# Substitutions in a minibinder against sporulation protein YqfC

The target is the sporulation protein YqfC from Caldicellulosiruptor, or possibly one domain of it.

Target sequence: MLKRPKKDLKQFALLSQLPPEVITDQPRITIIGDYEIVIENHKGLIGYEDAFVKINTKVSPLLIEGHKLVIERMDNETIVVRGEVRSLKYFLEAGKEK

The site lies mostly on β-strands, which offer both hydrophobic side chains and backbone hydrogen-bonding groups to a helical, 65-residue minibinder.

Starting binder sequence: QERKFSEKNLAQIVRLAIEDHLGRPLPGDFDEKKWAKENPEEFKEIAKKYFAGELAEEIIKVFLQ

Here is the predicted structure of the unmutated complex.
Amino acid sequence: MLKRPKKDLKQFALLSQLPPEVITDQPRITIIGDYEIVIENHKGLIGYEDAFVKINTKVSPLLIEGHKLVIERMDNETIVVRGEVRSLKYFLEAGKEK
Amino acid sequence: QERKFSEKNLAQIVRLAIEDHLGRPLPGDFDEKKWAKENPEEFKEIAKKYFAGELAEEIIKVFLQ
């Protein structure tokens, strides 16, 4: 039986927990219950209605659907959406493919 | 309830954008339309920085008409 503890594996696992530098500028999405969504590193608000919020990102636009949705906070990095959240998804704009 | 942009809702998100752009809190009775008309080029930069697509165009139209 070749089972033995490997201290190097623990050290590698700790190092692998560091965020890769290549994914900077990605949106970070935090969902709290069914009533709050925090979007970090956004590329601008596209749509804002009580039934949906659309937010641009480097990856793809985000669509948040729900009821009584409001923008609680917004700055150049972060948008906070509150309300009755029902869905969150990326969507592709209709039109041309690259 | 019907989909539409009320002036209060647009004023609220525009205030958040101006506040962040200027780096300071604004008074509660700040007049976003007056500021935009007094600073039209800077306001257009803010609108395109914090908003995109048809929302950015609507905000520019409503505040600079």

Two stretches of the target, Lys43 to Asp50 and Val70 to Asn76, form most of the site. All structures and binding changes described here are computed predictions, not laboratory measurements. Each trial alters the current lead, the best binder so far, and only improvements are carried forward.

## Helix 1 and the N-terminal loop

Trial 1 puts proline in place of Asp20, which rests against target Asp75 despite their like charges and hydrogen-bonds to the backbone of target Asn76. Predicted affinity declines from that of the starting design. The proline makes no lasting contact, although binder Tyr50 now reaches target Met74. The lost hydrogen bond and proline's tendency to disturb helices are both plausible causes.

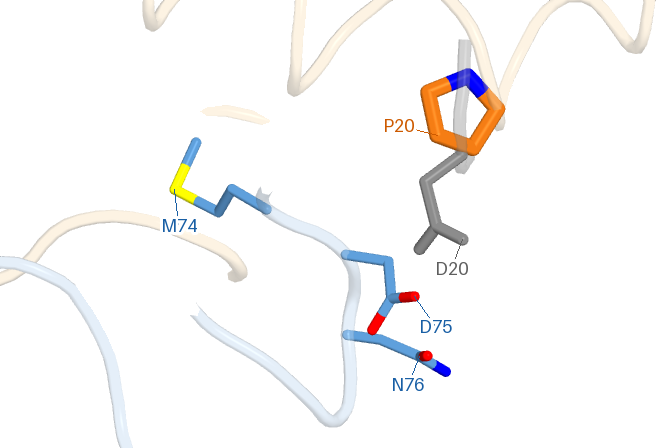
Proline (orange) in place of binder Asp20 (gray), with target Met74, Asp75 and Asn76 (blue). The close-ups each come from a single predicted structure, whose polar contacts are dashed; the text goes by what most predictions agree on, which may be fewer bonds.

Trial 2 combines histidine in place of Gln1, which has no stable contact, with phenylalanine in place of Ala17, which grazes target Met74. The pair is expected to weaken binding greatly. The binder can no longer be placed reliably on the target. Crowding by the phenyl ring is a reasonable guess, but the two effects cannot be separated.

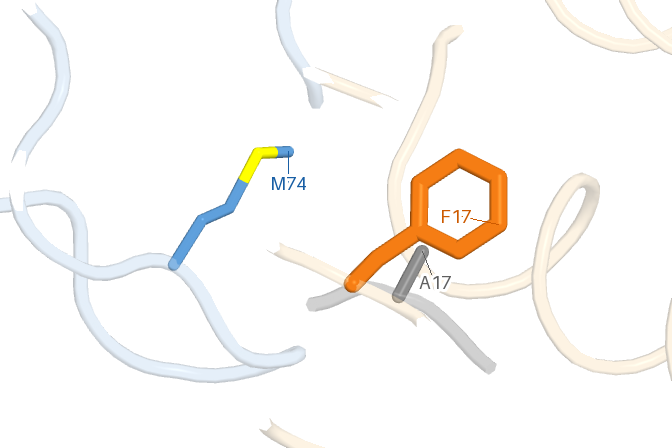
Phenylalanine in place of binder Ala17, with target Met74.

Trial 3 tests leucine in place of Ile13, which lies against target Tyr48 and Ile71. Carrying leucine, the design is predicted to bind more weakly than the current lead. Leucine keeps both partners and adds target Leu45, so the contacts do not explain the decline.

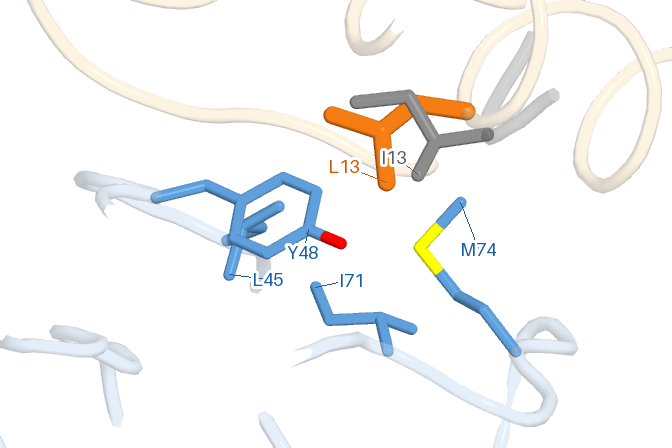
Leucine in place of binder Ile13, with target Leu45, Tyr48, Ile71 and Met74.

Trial 4 pairs asparagine in place of Arg3, the salt-bridge partner of target Glu49, with tryptophan in place of Ile13, beside target Tyr48 and Ile71. Together they sharply reduce modelled affinity. No dependable bound arrangement emerges. The indole may be too large for this position, though the loop substitution could also contribute.

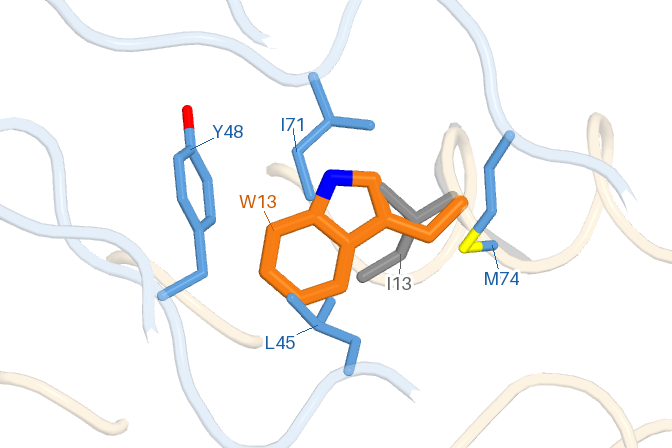
Tryptophan in place of binder Ile13, with target Leu45, Tyr48, Ile71 and Met74.

Trial 5 introduces leucine in place of Asp20, which contacts target Asp75 and the Asn76 backbone. This substitution greatly weakens predicted binding to the target. The binder's position becomes uncertain. Like proline, leucine has no side-chain hydrogen bond to offer, which suggests that this polar end of the site needs a polar partner.

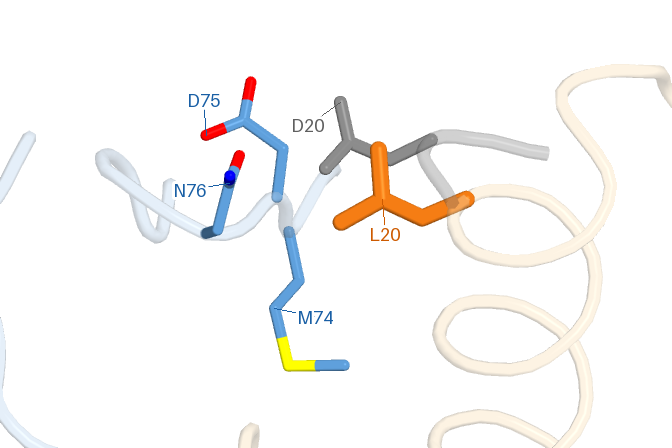
Leucine in place of binder Asp20, with target Met74, Asp75 and Asn76.

Trial 6 puts lysine in place of Arg3, which leans on target Glu49 and pairs with its charge. Computed binding rises, and this design becomes the current lead. Lys3 holds no persistent contact. Elsewhere, binder Asn9 gains a hydrogen bond to the target Tyr48 backbone, binder Gln12 settles against the same tyrosine, and binder Lys49 meets target Asn76, while binder Ile13 leaves target Ile71. Releasing the salt bridge may let helix 1 seat more favorably.

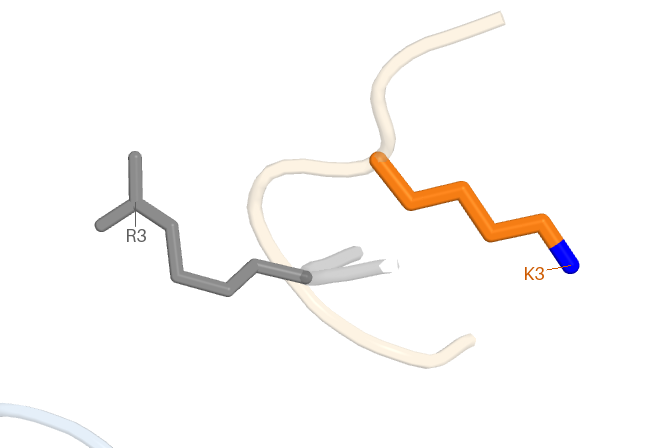
Lysine in place of binder Arg3, with the old binder overlaid on the new pose and no target residue near enough to draw.

Trial 7 tests valine in place of Asn9, which contacts target Tyr48 and hydrogen-bonds to its backbone. Predicted affinity shows a large decline from the current lead. Valine only brushes the tyrosine, and binder Gln12 loses its hydrogen bonds to target Tyr48 and Ile71. A branched, nonpolar side chain probably suits this exposed backbone poorly and unsettles its neighbors.

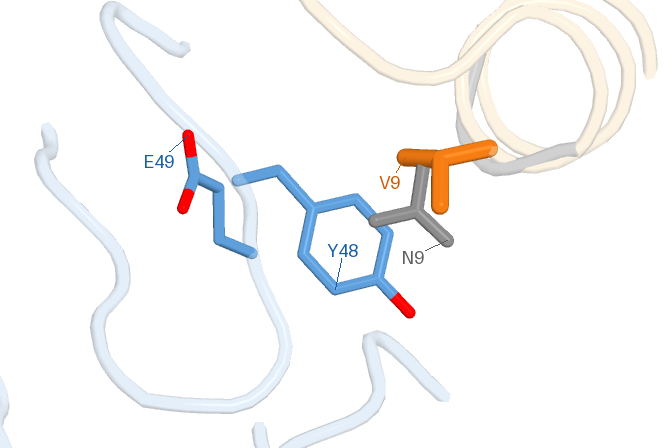
Valine in place of binder Asn9, with target Tyr48 and Glu49.

Trial 8 introduces threonine in place of Ala17, at the fringe of target Met74. The expectation is weaker binding. Threonine presses on the methionine, and binder Ile13 trades target Leu45 for Ile71 and Met74. Target Tyr48 loses its backbone hydrogen bond to binder Asn9 and its packing with binder Gln12. The added bulk seems to shift the helix.

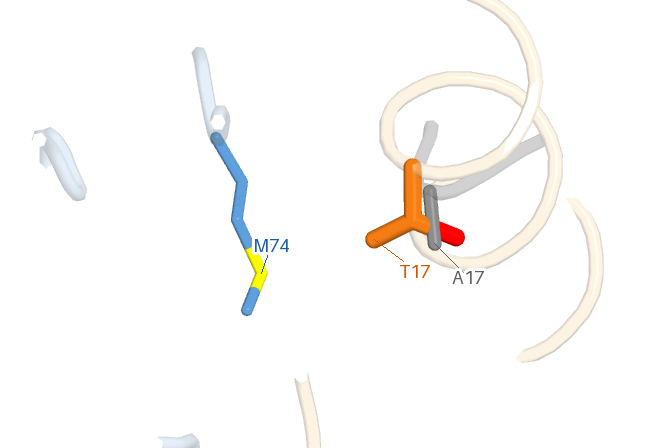
Threonine in place of binder Ala17, with target Met74.

Trial 9 puts isoleucine in place of Gln12, which lies against target Tyr48 and hydrogen-bonds to both it and the target Ile71 backbone. With isoleucine, the design is predicted to bind about as well as the current lead. The new side chain scarcely reaches the tyrosine, but binder Asn9 gains a hydrogen bond to target Glu49, which may compensate.

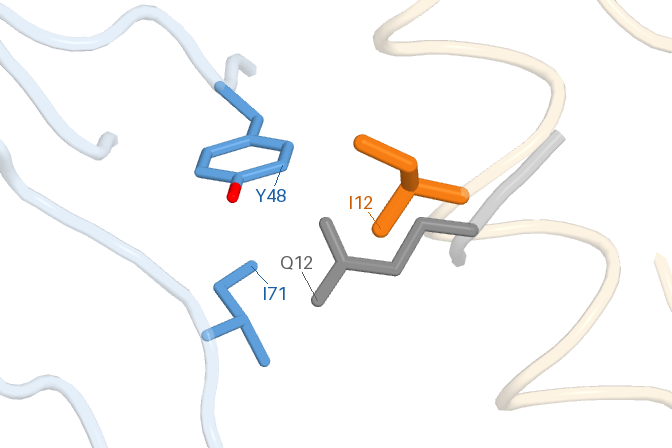
Isoleucine in place of binder Gln12, with target Tyr48 and Ile71.

## Helices 4 and 1 against the strands

Trial 10 tests tryptophan in place of Leu55, which covers target Leu45 and Ile46 from helix 4. The substitution lowers modelled affinity. Tryptophan extends the contact to target Gly47 and Tyr48, while binder Gln12 loses its packing against that tyrosine. The large ring may intrude on surface that helix 1 already uses.

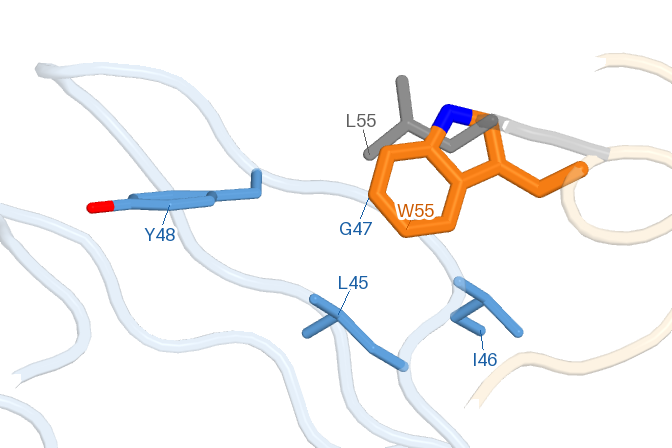
Tryptophan in place of binder Leu55, with target Leu45, Ile46, Gly47 and Tyr48.

Trial 11 introduces methionine in place of Leu16, a helix 1 residue resting on target Met74. Predicted binding stays about as it is. Methionine also reaches target Ile71 and Arg73, but target Tyr48 loses its hydrogen bonds to binder Asn9 and Gln12, along with its packing against the latter. The gains and losses appear to cancel.

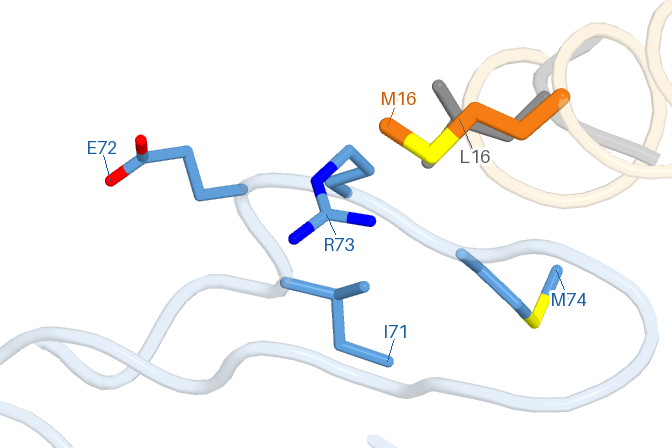
Methionine in place of binder Leu16, with target Ile71, Glu72, Arg73 and Met74.

Trial 12 combines lysine in place of Ile13, now against target Leu45 and Tyr48, with asparagine in place of Asp20, beside target Asp75 and Asn76. Computed binding falls far below that of the current lead. The complex is too uncertain for contacts to be read. Burying a charge in a hydrophobic patch is a likely cost, but neither substitution is tested alone.

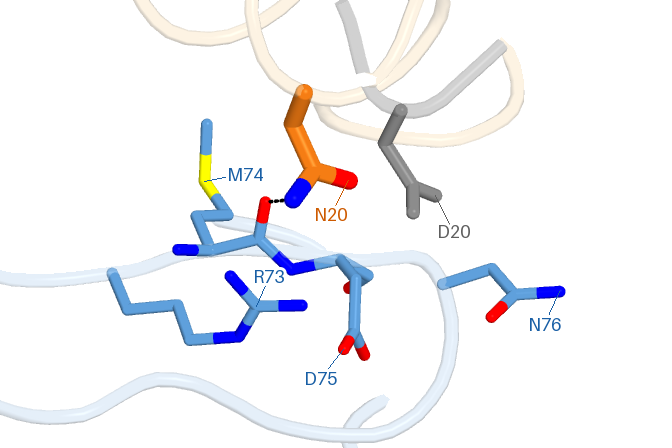
Asparagine in place of binder Asp20, with target Arg73, Met74, Asp75 and Asn76.

Trial 13 puts glycine in place of Ala17, which lightly touches target Met74. Predicted affinity shows no real departure from the current lead. Glycine makes the same marginal contact, consistent with a position where small size matters more than packing.

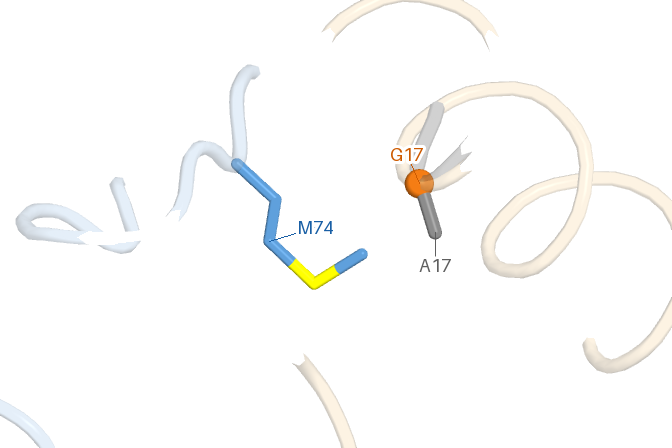
Glycine in place of binder Ala17, with target Met74.

Trial 14 tests phenylalanine in place of Leu55, over target Leu45 and Ile46. Binding is expected to be essentially unchanged. The ring keeps both contacts and adds target Gly47. Unlike tryptophan, it stops short of target Tyr48, which may be why it is tolerated.

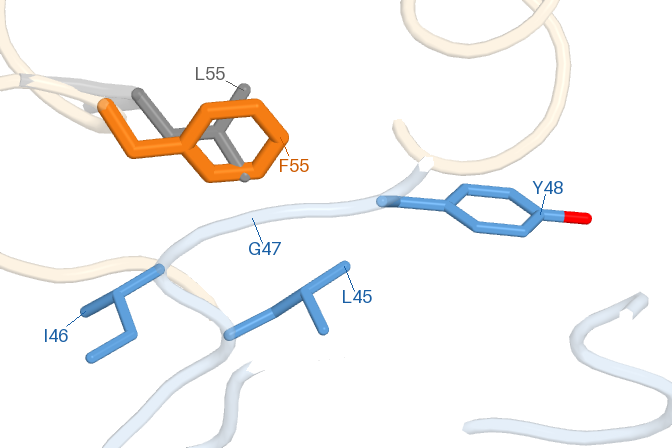
Phenylalanine in place of binder Leu55, with target Leu45, Ile46, Gly47 and Tyr48.

## The loop between helices 3 and 4

Trial 15 introduces valine in place of Ala52, whose backbone hydrogen-bonds to that of target Leu45. Carrying valine, the design is predicted to be a stronger binder, and it becomes the current lead. Valine preserves the bond and nestles against target Gly44, Leu45 and Ile46. The likely benefit is added hydrophobic packing around an existing backbone pairing.

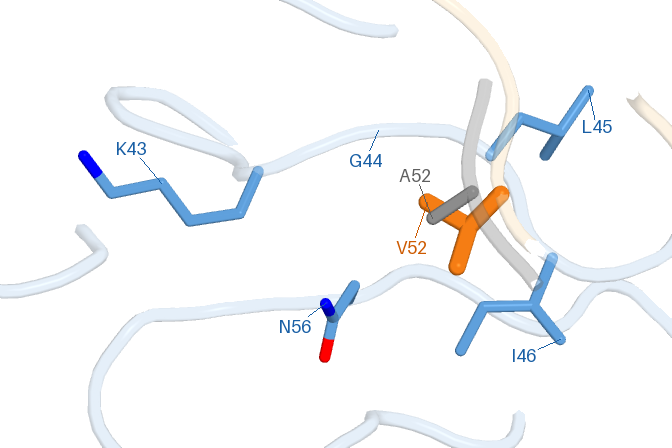
Valine in place of binder Ala52, with target Lys43, Gly44, Leu45, Ile46 and Asn56.

Trial 16 puts isoleucine in place of Phe51, which sits against target Leu45 and Met74. Modelled affinity drops steeply. Isoleucine touches the same two residues, and binder Leu55 gains target Gly47, so the contacts leave the drop unexplained. The flat aromatic ring may fill this space better than a smaller, branched side chain.

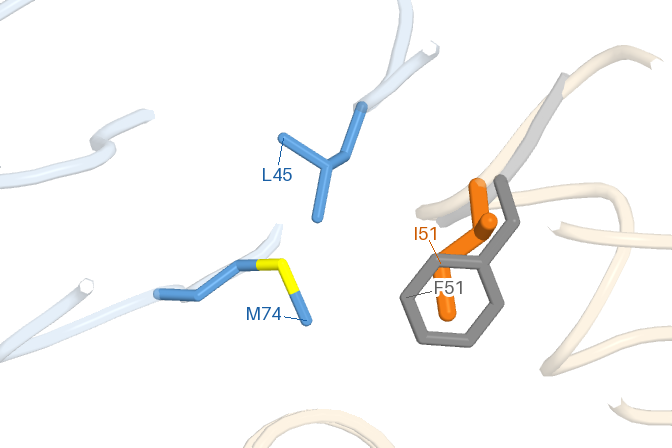
Isoleucine in place of binder Phe51, with target Leu45 and Met74.

## The N-terminus and helix 1

Trial 17 pairs serine in place of Gln1, which has no stable contact, with histidine in place of Gln12, which lies against target Tyr48 and hydrogen-bonds to it and to the target Ile71 backbone. Computed binding goes up relative to the current lead, and both substitutions are kept. Ser1 also lacks a lasting contact, while His12 retains the packing and the backbone bond but not the bond to the tyrosine. An imidazole ring may suit that aromatic neighbor, although the gain can be assigned only to the pair.

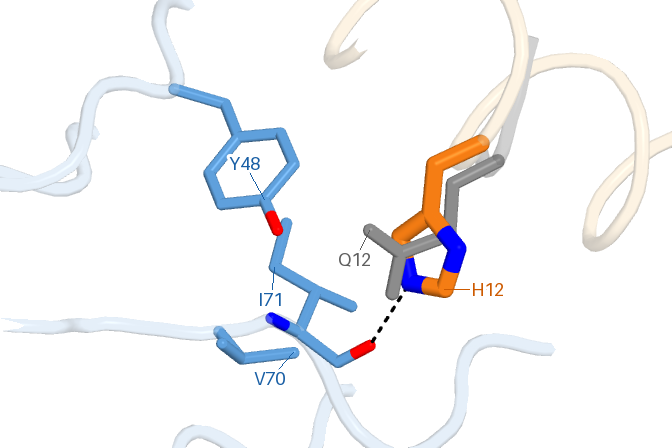
Histidine in place of binder Gln12, with target Tyr48, Val70 and Ile71.

## The interface as a whole

The best design comes from trial 17 and carries Ser1, Lys3, His12 and Val52. Its interface is modelled with confidence, and it is predicted to bind far better than the starting design.

Final binder sequence: SEKKFSEKNLAHIVRLAIEDHLGRPLPGDFDEKKWAKENPEEFKEIAKKYFVGELAEEIIKVFLQ

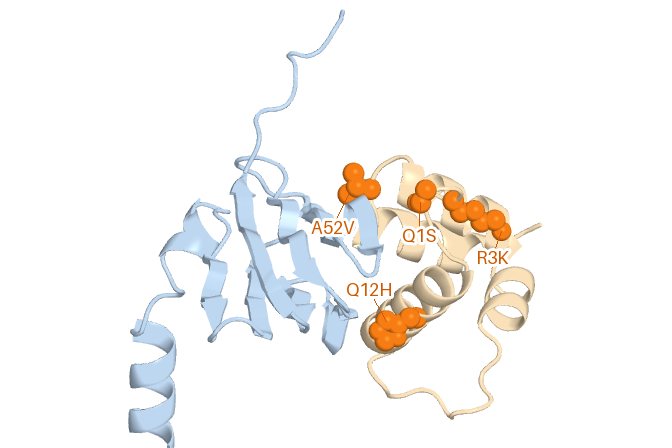
The final complex, with the target in pale blue, the binder in pale orange and side chains that differ from the start as orange spheres.

The predictions favor closely fitted hydrophobic cover over target Leu45, Ile46, Tyr48, Ile71 and Met74. On the binder, this means isoleucine at 13, phenylalanine at 51 and valine at 52, with leucine or methionine at 16 and leucine or phenylalanine at 55. They also favor hydrogen bonds to the target backbone: from the main chain of binder Tyr50 and Val52 to target Leu45, from binder Asn9 to target Tyr48, and from binder Asp20 to target Asn76, despite the nearby negative charge. Binder position 12 is more permissive, with histidine in the best design, and position 3 needs no salt bridge.

The predictions disfavor anything larger than alanine at binder position 17, nonpolar replacements at 9 or 20, tryptophan at 55, and even seemingly mild changes of shape at 13 and 51. Bulk or charge at 13 also looks unfavorable, although that evidence comes only from paired substitutions.